# Substitutions in a minibinder against a DUF6985 domain-containing protein

The surface this binder covers has three parts: a helical face with exposed nonpolar and aromatic side chains, a short strand beside it, and loops rich in glutamate. It belongs to a DUF6985 domain-containing protein from Gemmatimonadaceae.

Target sequence, possibly one domain of the protein: MGLFGPDPYTDAHFGVFTRRRGVWIARTALPGLGTVELCVAGDRKAPNQPSLALAHEAALQYRALREEIGRLLFEHLEPYADAVREGELEADAFNPAALRGPDDVWSHVEVLAVHVDTARQSFPIEVQVQVAWDEEHTLGLRIRDGRLVELCGSVLPPSA

Starting minibinder, 64 residues: MREPTDAEVEALFDRNLRIIREEGIYPEKLRFRDDEGFQAFLRRQIRFYWRQGREFNPRNFEPR

Folding the sequences together gives this model.
């Protein structure tokens, strides 16, 4: 243990994890997702090995769901687009009503983090995204066994 | 997942709007024209989460 907290954990593939707020975090490039915060469950000494192993599959499982995720994100956008069309919500630089279908969402979605915890059996993988039509929330795309099980409309960072 | 009835939407709307008002958890970045516009948006959110088999939960975001 370091003087000011647990020692970093170095993974040959993902690089250096540091422990913050009860999880192991590495800033790493994942295939097709760019550079993200990879957050892996574990104790104070290391990421747990089942979760670290699952982390190698997370980007593939997410990418395999692209069409389904695109449809779900477009459905999430529809209340915002409808509000703009009806003159209920002001559009500024970004107009959600201008998007015409699921394929259009992807240029307005940023993957921020991938959380992996095999003890969380209902959704061992959560991909956290920022979307241009909802600046107030980070969305959680929840995945189990290669299936999209839920979109959480708001994920909150842990409090200190 | 079946579509919700108007009565089901209104019951959820009334409960969620009360919570939003009592706890002061209005969106801060979305600029609605008026309260009726916000309320129409809230009904659309309720329908979206219903189709996911979930309930819209305004308490996920407390204003601080």

The binder's second helix lays F41, R44, Q45 and F48 across the target's helical face, from L72 to D82. Binder loop residues P27 to R33 meet target E88 to E90 and E136, while binder R54 reaches E150 on the target's strand.

All structures and outcomes here are computed predictions, and real binding may differ. Each trial modifies the best design so far, called the parent, and is compared with it.

## Trial 1: Y49F

Y49F ranks far lower than the parent. This position in the second helix loses only its hydroxyl, and the ring still rests against target G153. Elsewhere, binder N60 gains contact with target H137 as binder F61 leaves target L156. The polar group may matter, but the contacts do not explain so large a drop.

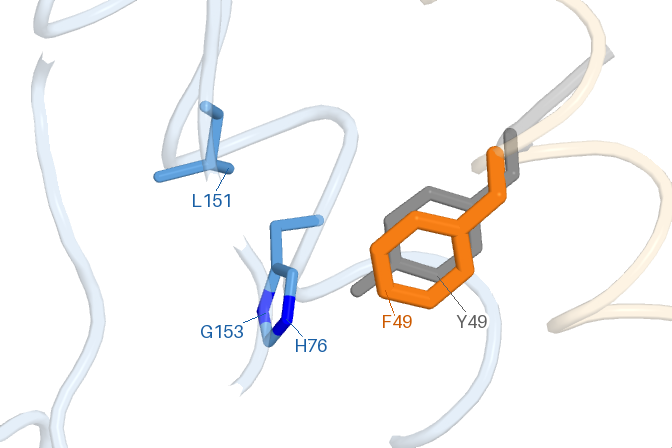
Y49F near target H76, L151 and G153, with the old side chain in gray, the new one in orange and target residues in blue. These views use one predicted model apiece and draw its polar contacts as dashes; the text follows the consensus of the predictions, so the two can differ.

## Trial 2: Y49L

With Y49L, predicted binding is reduced. Leucine gives up the tyrosine's contact with target G153 and finds no lasting replacement, and binder Q45 loses its hydrogen bond to target Y80. The shorter, branched side chain probably cannot span the gap.

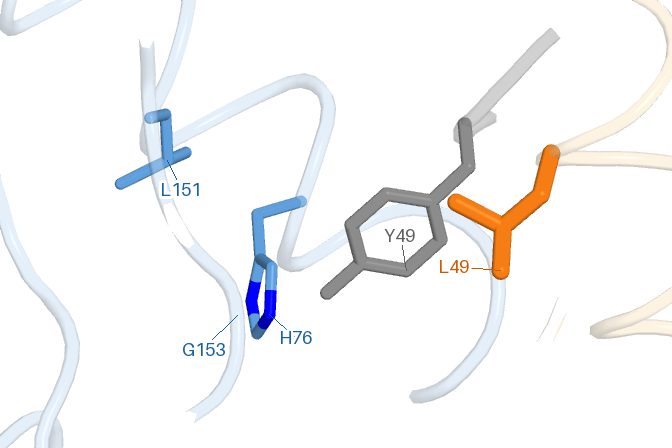
Y49L beside target H76, L151 and G153.

## Trial 3: R54Q

R54Q outperforms the parent in silico. Arginine in this binder loop forms a salt bridge with target E150. Glutamine stays against E150 but trades the bridge for a hydrogen bond to the backbone of target L151, while binder N60 gains contacts with target H137 and G153. A neutral amide seems to suit the strand's backbone well enough to outweigh the lost charge pair. R54Q is carried forward.

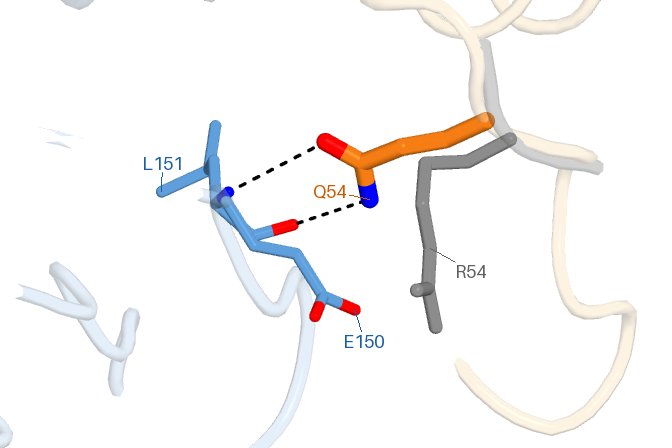
R54Q with target E150 and L151.

## Trial 4: P27W

P27W leaves predicted binding about unchanged. The loop proline only grazes target E136, whereas tryptophan hydrogen bonds to target Y80 and D134 and lies against H137. These gains may be offset elsewhere: binder E28 approaches the similarly charged target E136, and binder L30 and N60 lose backbone hydrogen bonds. The parent keeps proline.

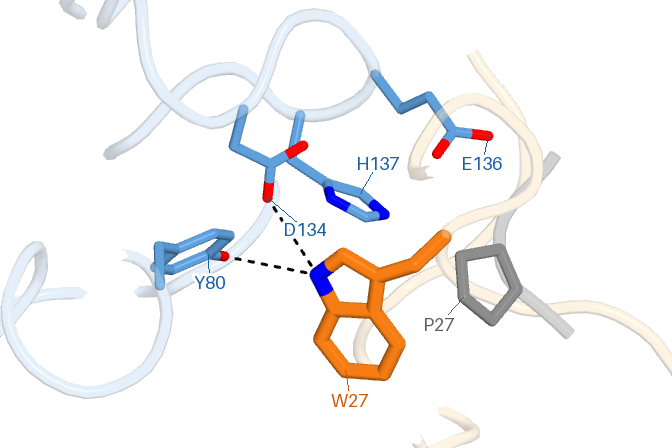
P27W among target Y80, D134, E136 and H137.

## Trial 5: F48L+Q54N

Predicted binding is much weaker with F48L+Q54N. In the second helix, F48 sits against target L72, E75, H76 and L151; leucine reaches P79 but loses L72 and L151. Asparagine at binder position 54 keeps the hydrogen bond to target L151 but leaves E150. Lost nonpolar contact is a plausible cause, though the two effects cannot be separated.

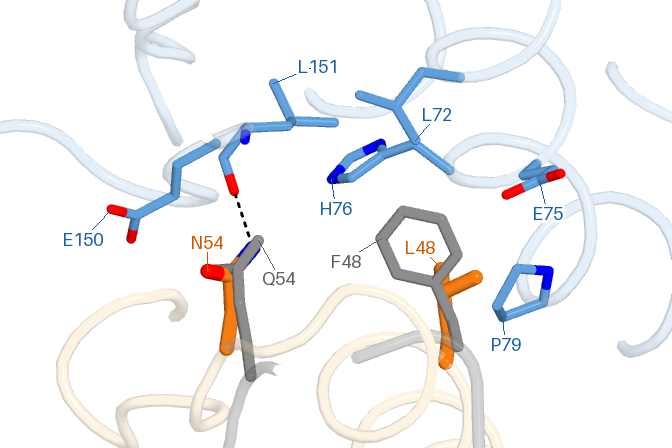
F48L+Q54N with target L72, E75, H76, P79, E150 and L151.

## Trial 6: F41D

F41D ranks far worse. The parent's phenylalanine, in the second helix, covers target P79 and Y80, and the variant cannot be placed reliably on the target. Burying a carboxylate there would probably strip it of water without offering a compensating charge.

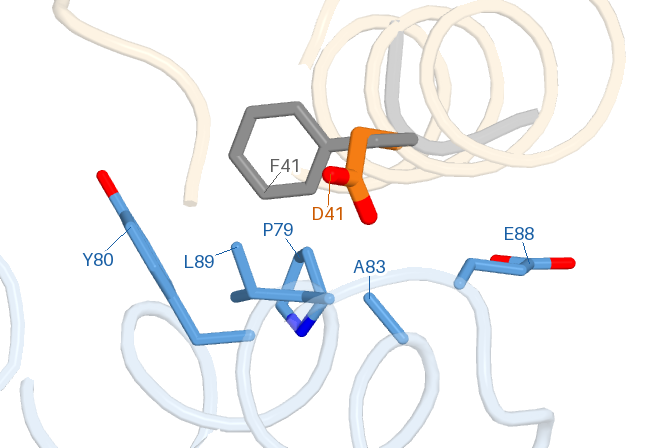
F41D overlaid on the parent's pose, near target P79, Y80, A83, E88 and L89.

## Trial 7: E62D

E62D ranks about level with the parent and is not kept. Either acid, near the binder's C-terminus, makes only glancing contact with target H137, so shortening the side chain appears to matter little.

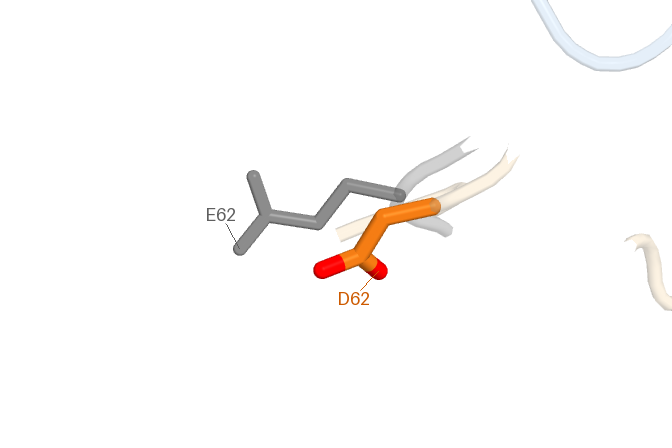
E62D, with no target residue near enough to draw.

## Trial 8: Q54D

Q54D greatly reduces predicted binding. The hydrogen bond to the backbone of target L151 disappears, and a negative charge now sits near target E150. Repulsion between the acids likely adds to the cost of losing the amide.

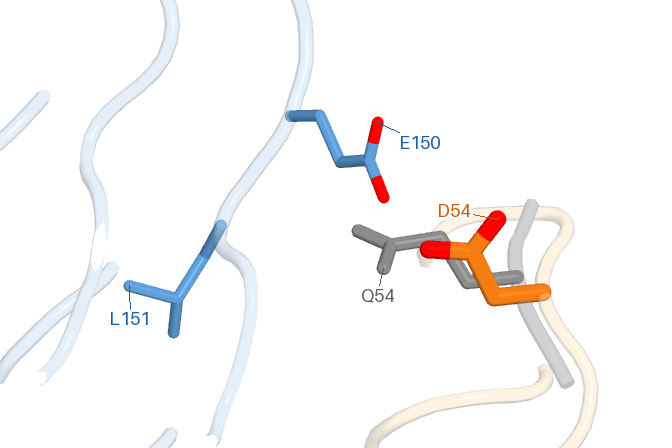
Q54D next to target E150 and L151.

## Trial 9: R31K+F32E

R31K+F32E underperforms in silico by a wide margin. In the parent's loop, R31 pairs its backbone with that of target E90, and F32 leans on target L89. The variant has no dependable docked arrangement. Lysine conserves charge, so an acid facing leucine amid glutamates is the likelier problem, but neither substitution is tested alone.

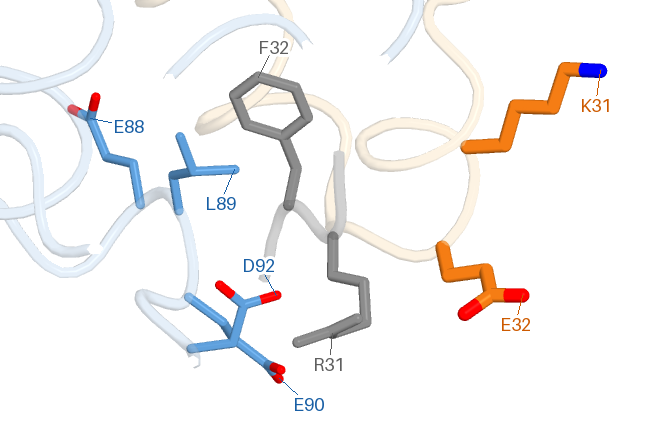
R31K+F32E overlaid on the parent's pose, with target E88, L89, E90 and D92.

## Trial 10: G37K

G37K ranks much lower. Glycine in the second helix just brushes target E88, and although lysine offers an opposite charge, the binder's placement becomes uncertain. The site may need glycine's small size or backbone freedom; the contacts do not settle this.

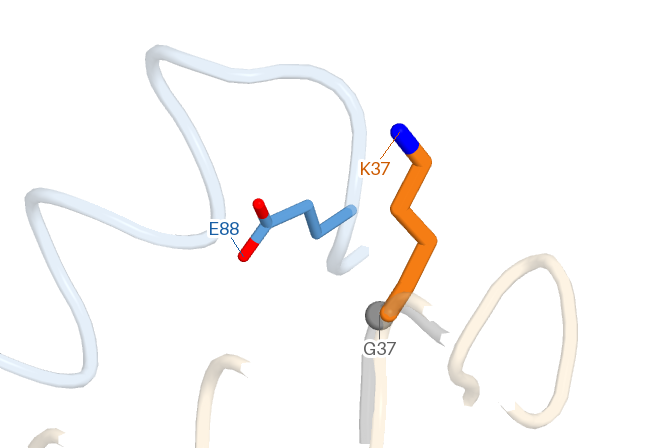
G37K near target E88.

## Trial 11: Q54L

With Q54L, predicted binding is far weaker. Leucine still touches target E150, but its side chain cannot hydrogen bond to the backbone of L151. Since no charge is introduced, this points to the value of glutamine's polar tip.

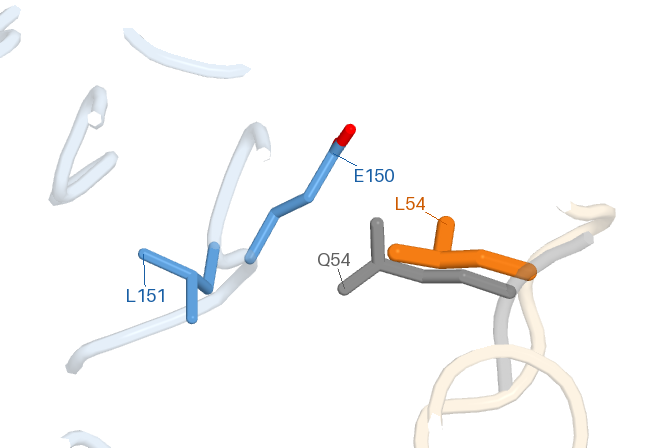
Q54L beside target E150 and L151.

## Trial 12: G37L+F61Q

The pair G37L+F61Q ranks far worse. Both parent residues have only marginal contacts, G37 with target E88 and loop residue F61 with target E136 and H137, yet the variant finds no reliable position. This fits a need for glycine at 37, although F61Q may contribute.

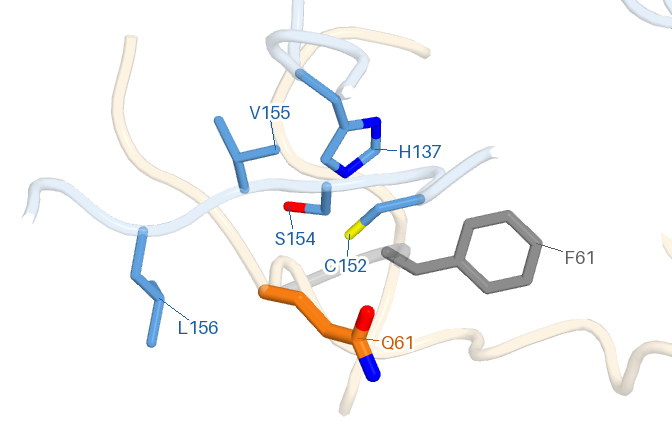
F61Q overlaid on the parent's pose, near target H137, C152, S154, V155 and L156.

## Trial 13: L30E+R31P

Predicted binding is sharply reduced by L30E+R31P. Binder L30 nestles against target Y80 and L89; glutamate instead bonds to the backbone of target E135, close to the acidic D134 and E136. Proline, which has no backbone NH, loses the pairing that R31 makes with target E90. Repulsion and lost pairing could each contribute.

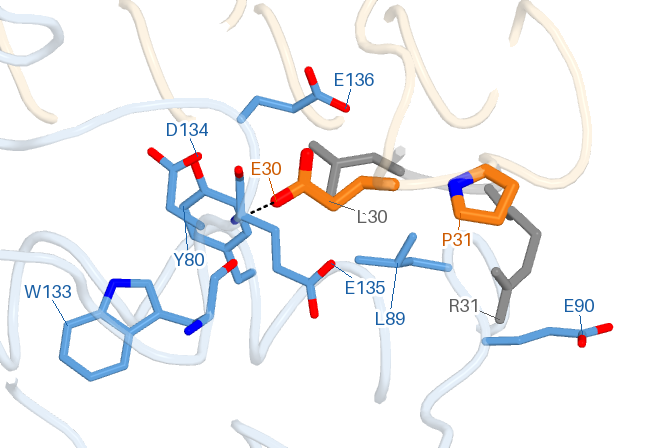
L30E+R31P with target Y80, L89, E90 and W133 to E136.

## Trial 14: F48N

F48N ranks far lower. Asparagine touches only target P79, abandoning L72, E75, H76 and L151, and binder F41 and R44 lose their own contacts with P79. As trial 5 also suggests, the large ring probably helps seat the whole helix.

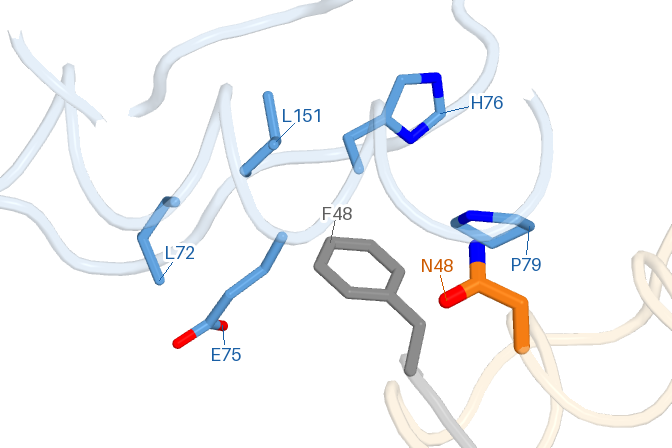
F48N among target L72, E75, H76, P79 and L151.

## Trial 15: R33I

R33I underperforms heavily in silico. The loop arginine lies along target E88, their backbones hydrogen bonded, while the variant yields no trustworthy complex. Isoleucine's branching near the backbone may disturb that pairing, and it also removes a positive charge beside an acidic loop.

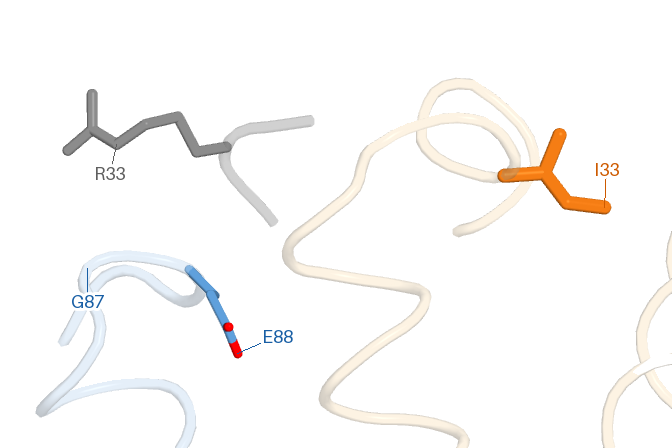
R33I overlaid on the parent's pose, with target G87 and E88.

## Trial 16: F32V+N60R

F32V+N60R gives much weaker predicted binding. Valine retains the contact with target L89. In the binder's last loop, N60 makes a backbone hydrogen bond to target H137 and touches G153, whereas arginine merely skims E135 and E136. The binder shifts, its F41 moving from target P79 toward A83 and L89. This trial alone cannot apportion the loss.

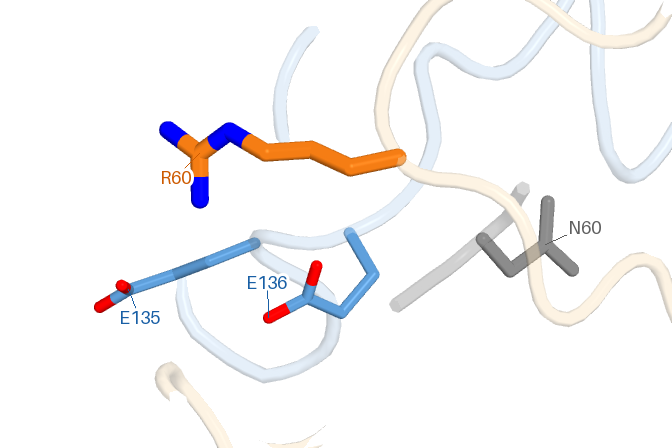
N60R near target E135 and E136, with the parent overlaid on the new pose.

## Trial 17: F32V

On its own, F32V ranks worse than the parent. Valine still meets target L89, but presumably covers it less fully than a phenyl ring. The drop is smaller than in trial 16, suggesting that N60R adds its own cost there.

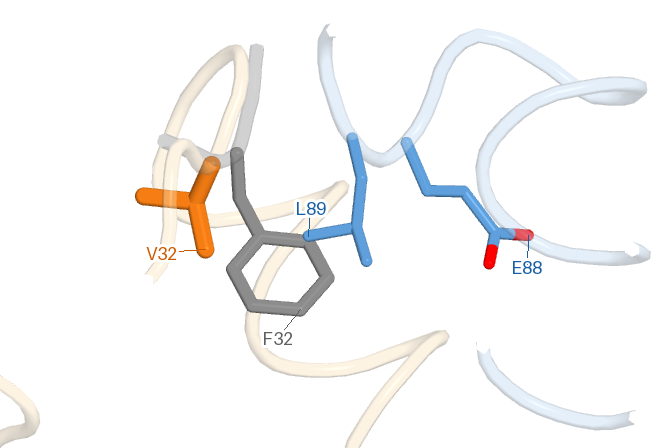
F32V beside target E88 and L89.

## Trial 18: Y49W

Y49W improves predicted binding. In this parent, tyrosine is only loosely in touch with target H76, L151 and G153. Tryptophan settles against L151 and G153, apparently outweighing contacts lost by binder L30, Q52 and N60. Its broad ring also retains a polar group, which phenylalanine and leucine lack, though no hydrogen bond to the target appears. Y49W joins R54Q in the parent.

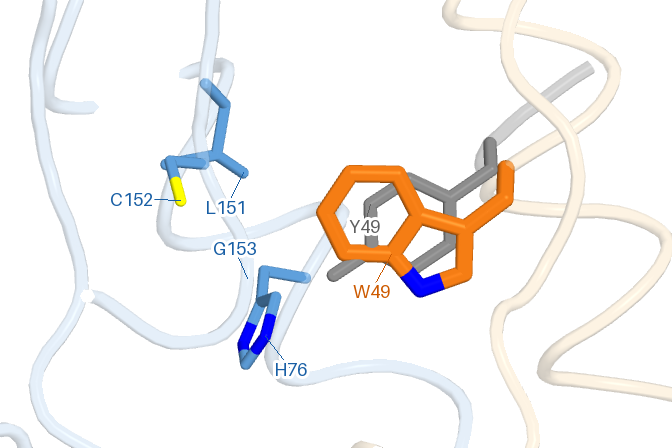
Y49W with target H76, L151, C152 and G153.

## Trial 19: F13H+E28Q

F13H+E28Q ranks higher, and both substitutions are kept. Position 13, in the binder's first helix, has no persistent target contact before or after. Loop position 28 keeps its backbone hydrogen bond to target E136, and binder F61 replaces N60 in bonding to target H137. Removing a negative charge near E136 may ease repulsion, but neither substitution can be credited alone.

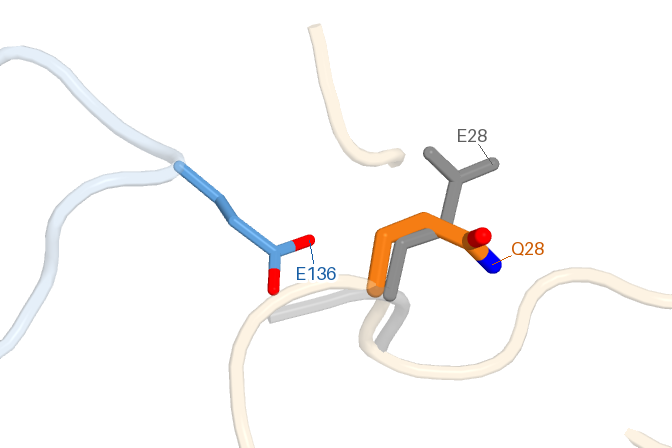
E28Q next to target E136.

## The design with F13H+E28Q+Y49W+R54Q

The best design overall carries these four substitutions and ranks far better than the start, with a confidently predicted interface.

Final sequence: MREPTDAEVEALHDRNLRIIREEGIYPQKLRFRDDEGFQAFLRRQIRFWWRQGQEFNPRNFEPR

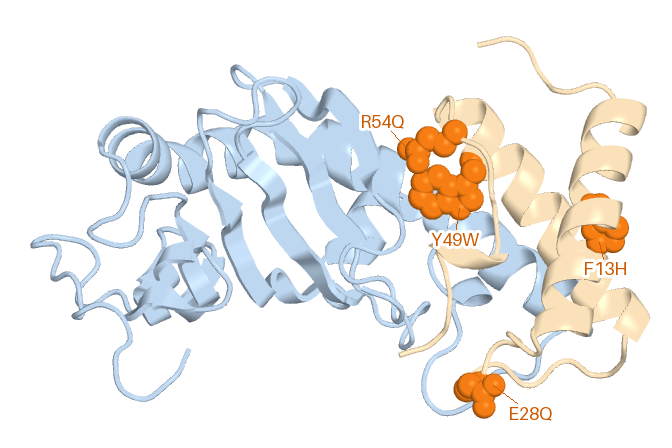
The final complex, with the target in pale blue, the binder in pale orange and side chains that differ from the start as orange spheres.

## What this target wants from a binder

The predictions favor large aromatics on the binder's second helix: F41 over target P79 and Y80, F48 against L72, E75, H76 and L151, and W49 beside H76, L151 and G153. Binder R44 and Q45, never varied here, add polar links to target E88 and Y80. At binder position 54, glutamine fares best, reaching the backbone of target L151.

In the binder's loop, the favored arrangement has nonpolar L30 and F32 around target L89, with R31 and R33 pairing their backbones with target E90 and E88. Neutral Q28 is favored together with H13, while binder positions 27 and 62 tolerate the substitutions tried without benefit.

The predictions argue against shrinking the interface aromatics, replacing binder G37 with a bulky residue, or placing acids against the target's nonpolar patches or close to its glutamates.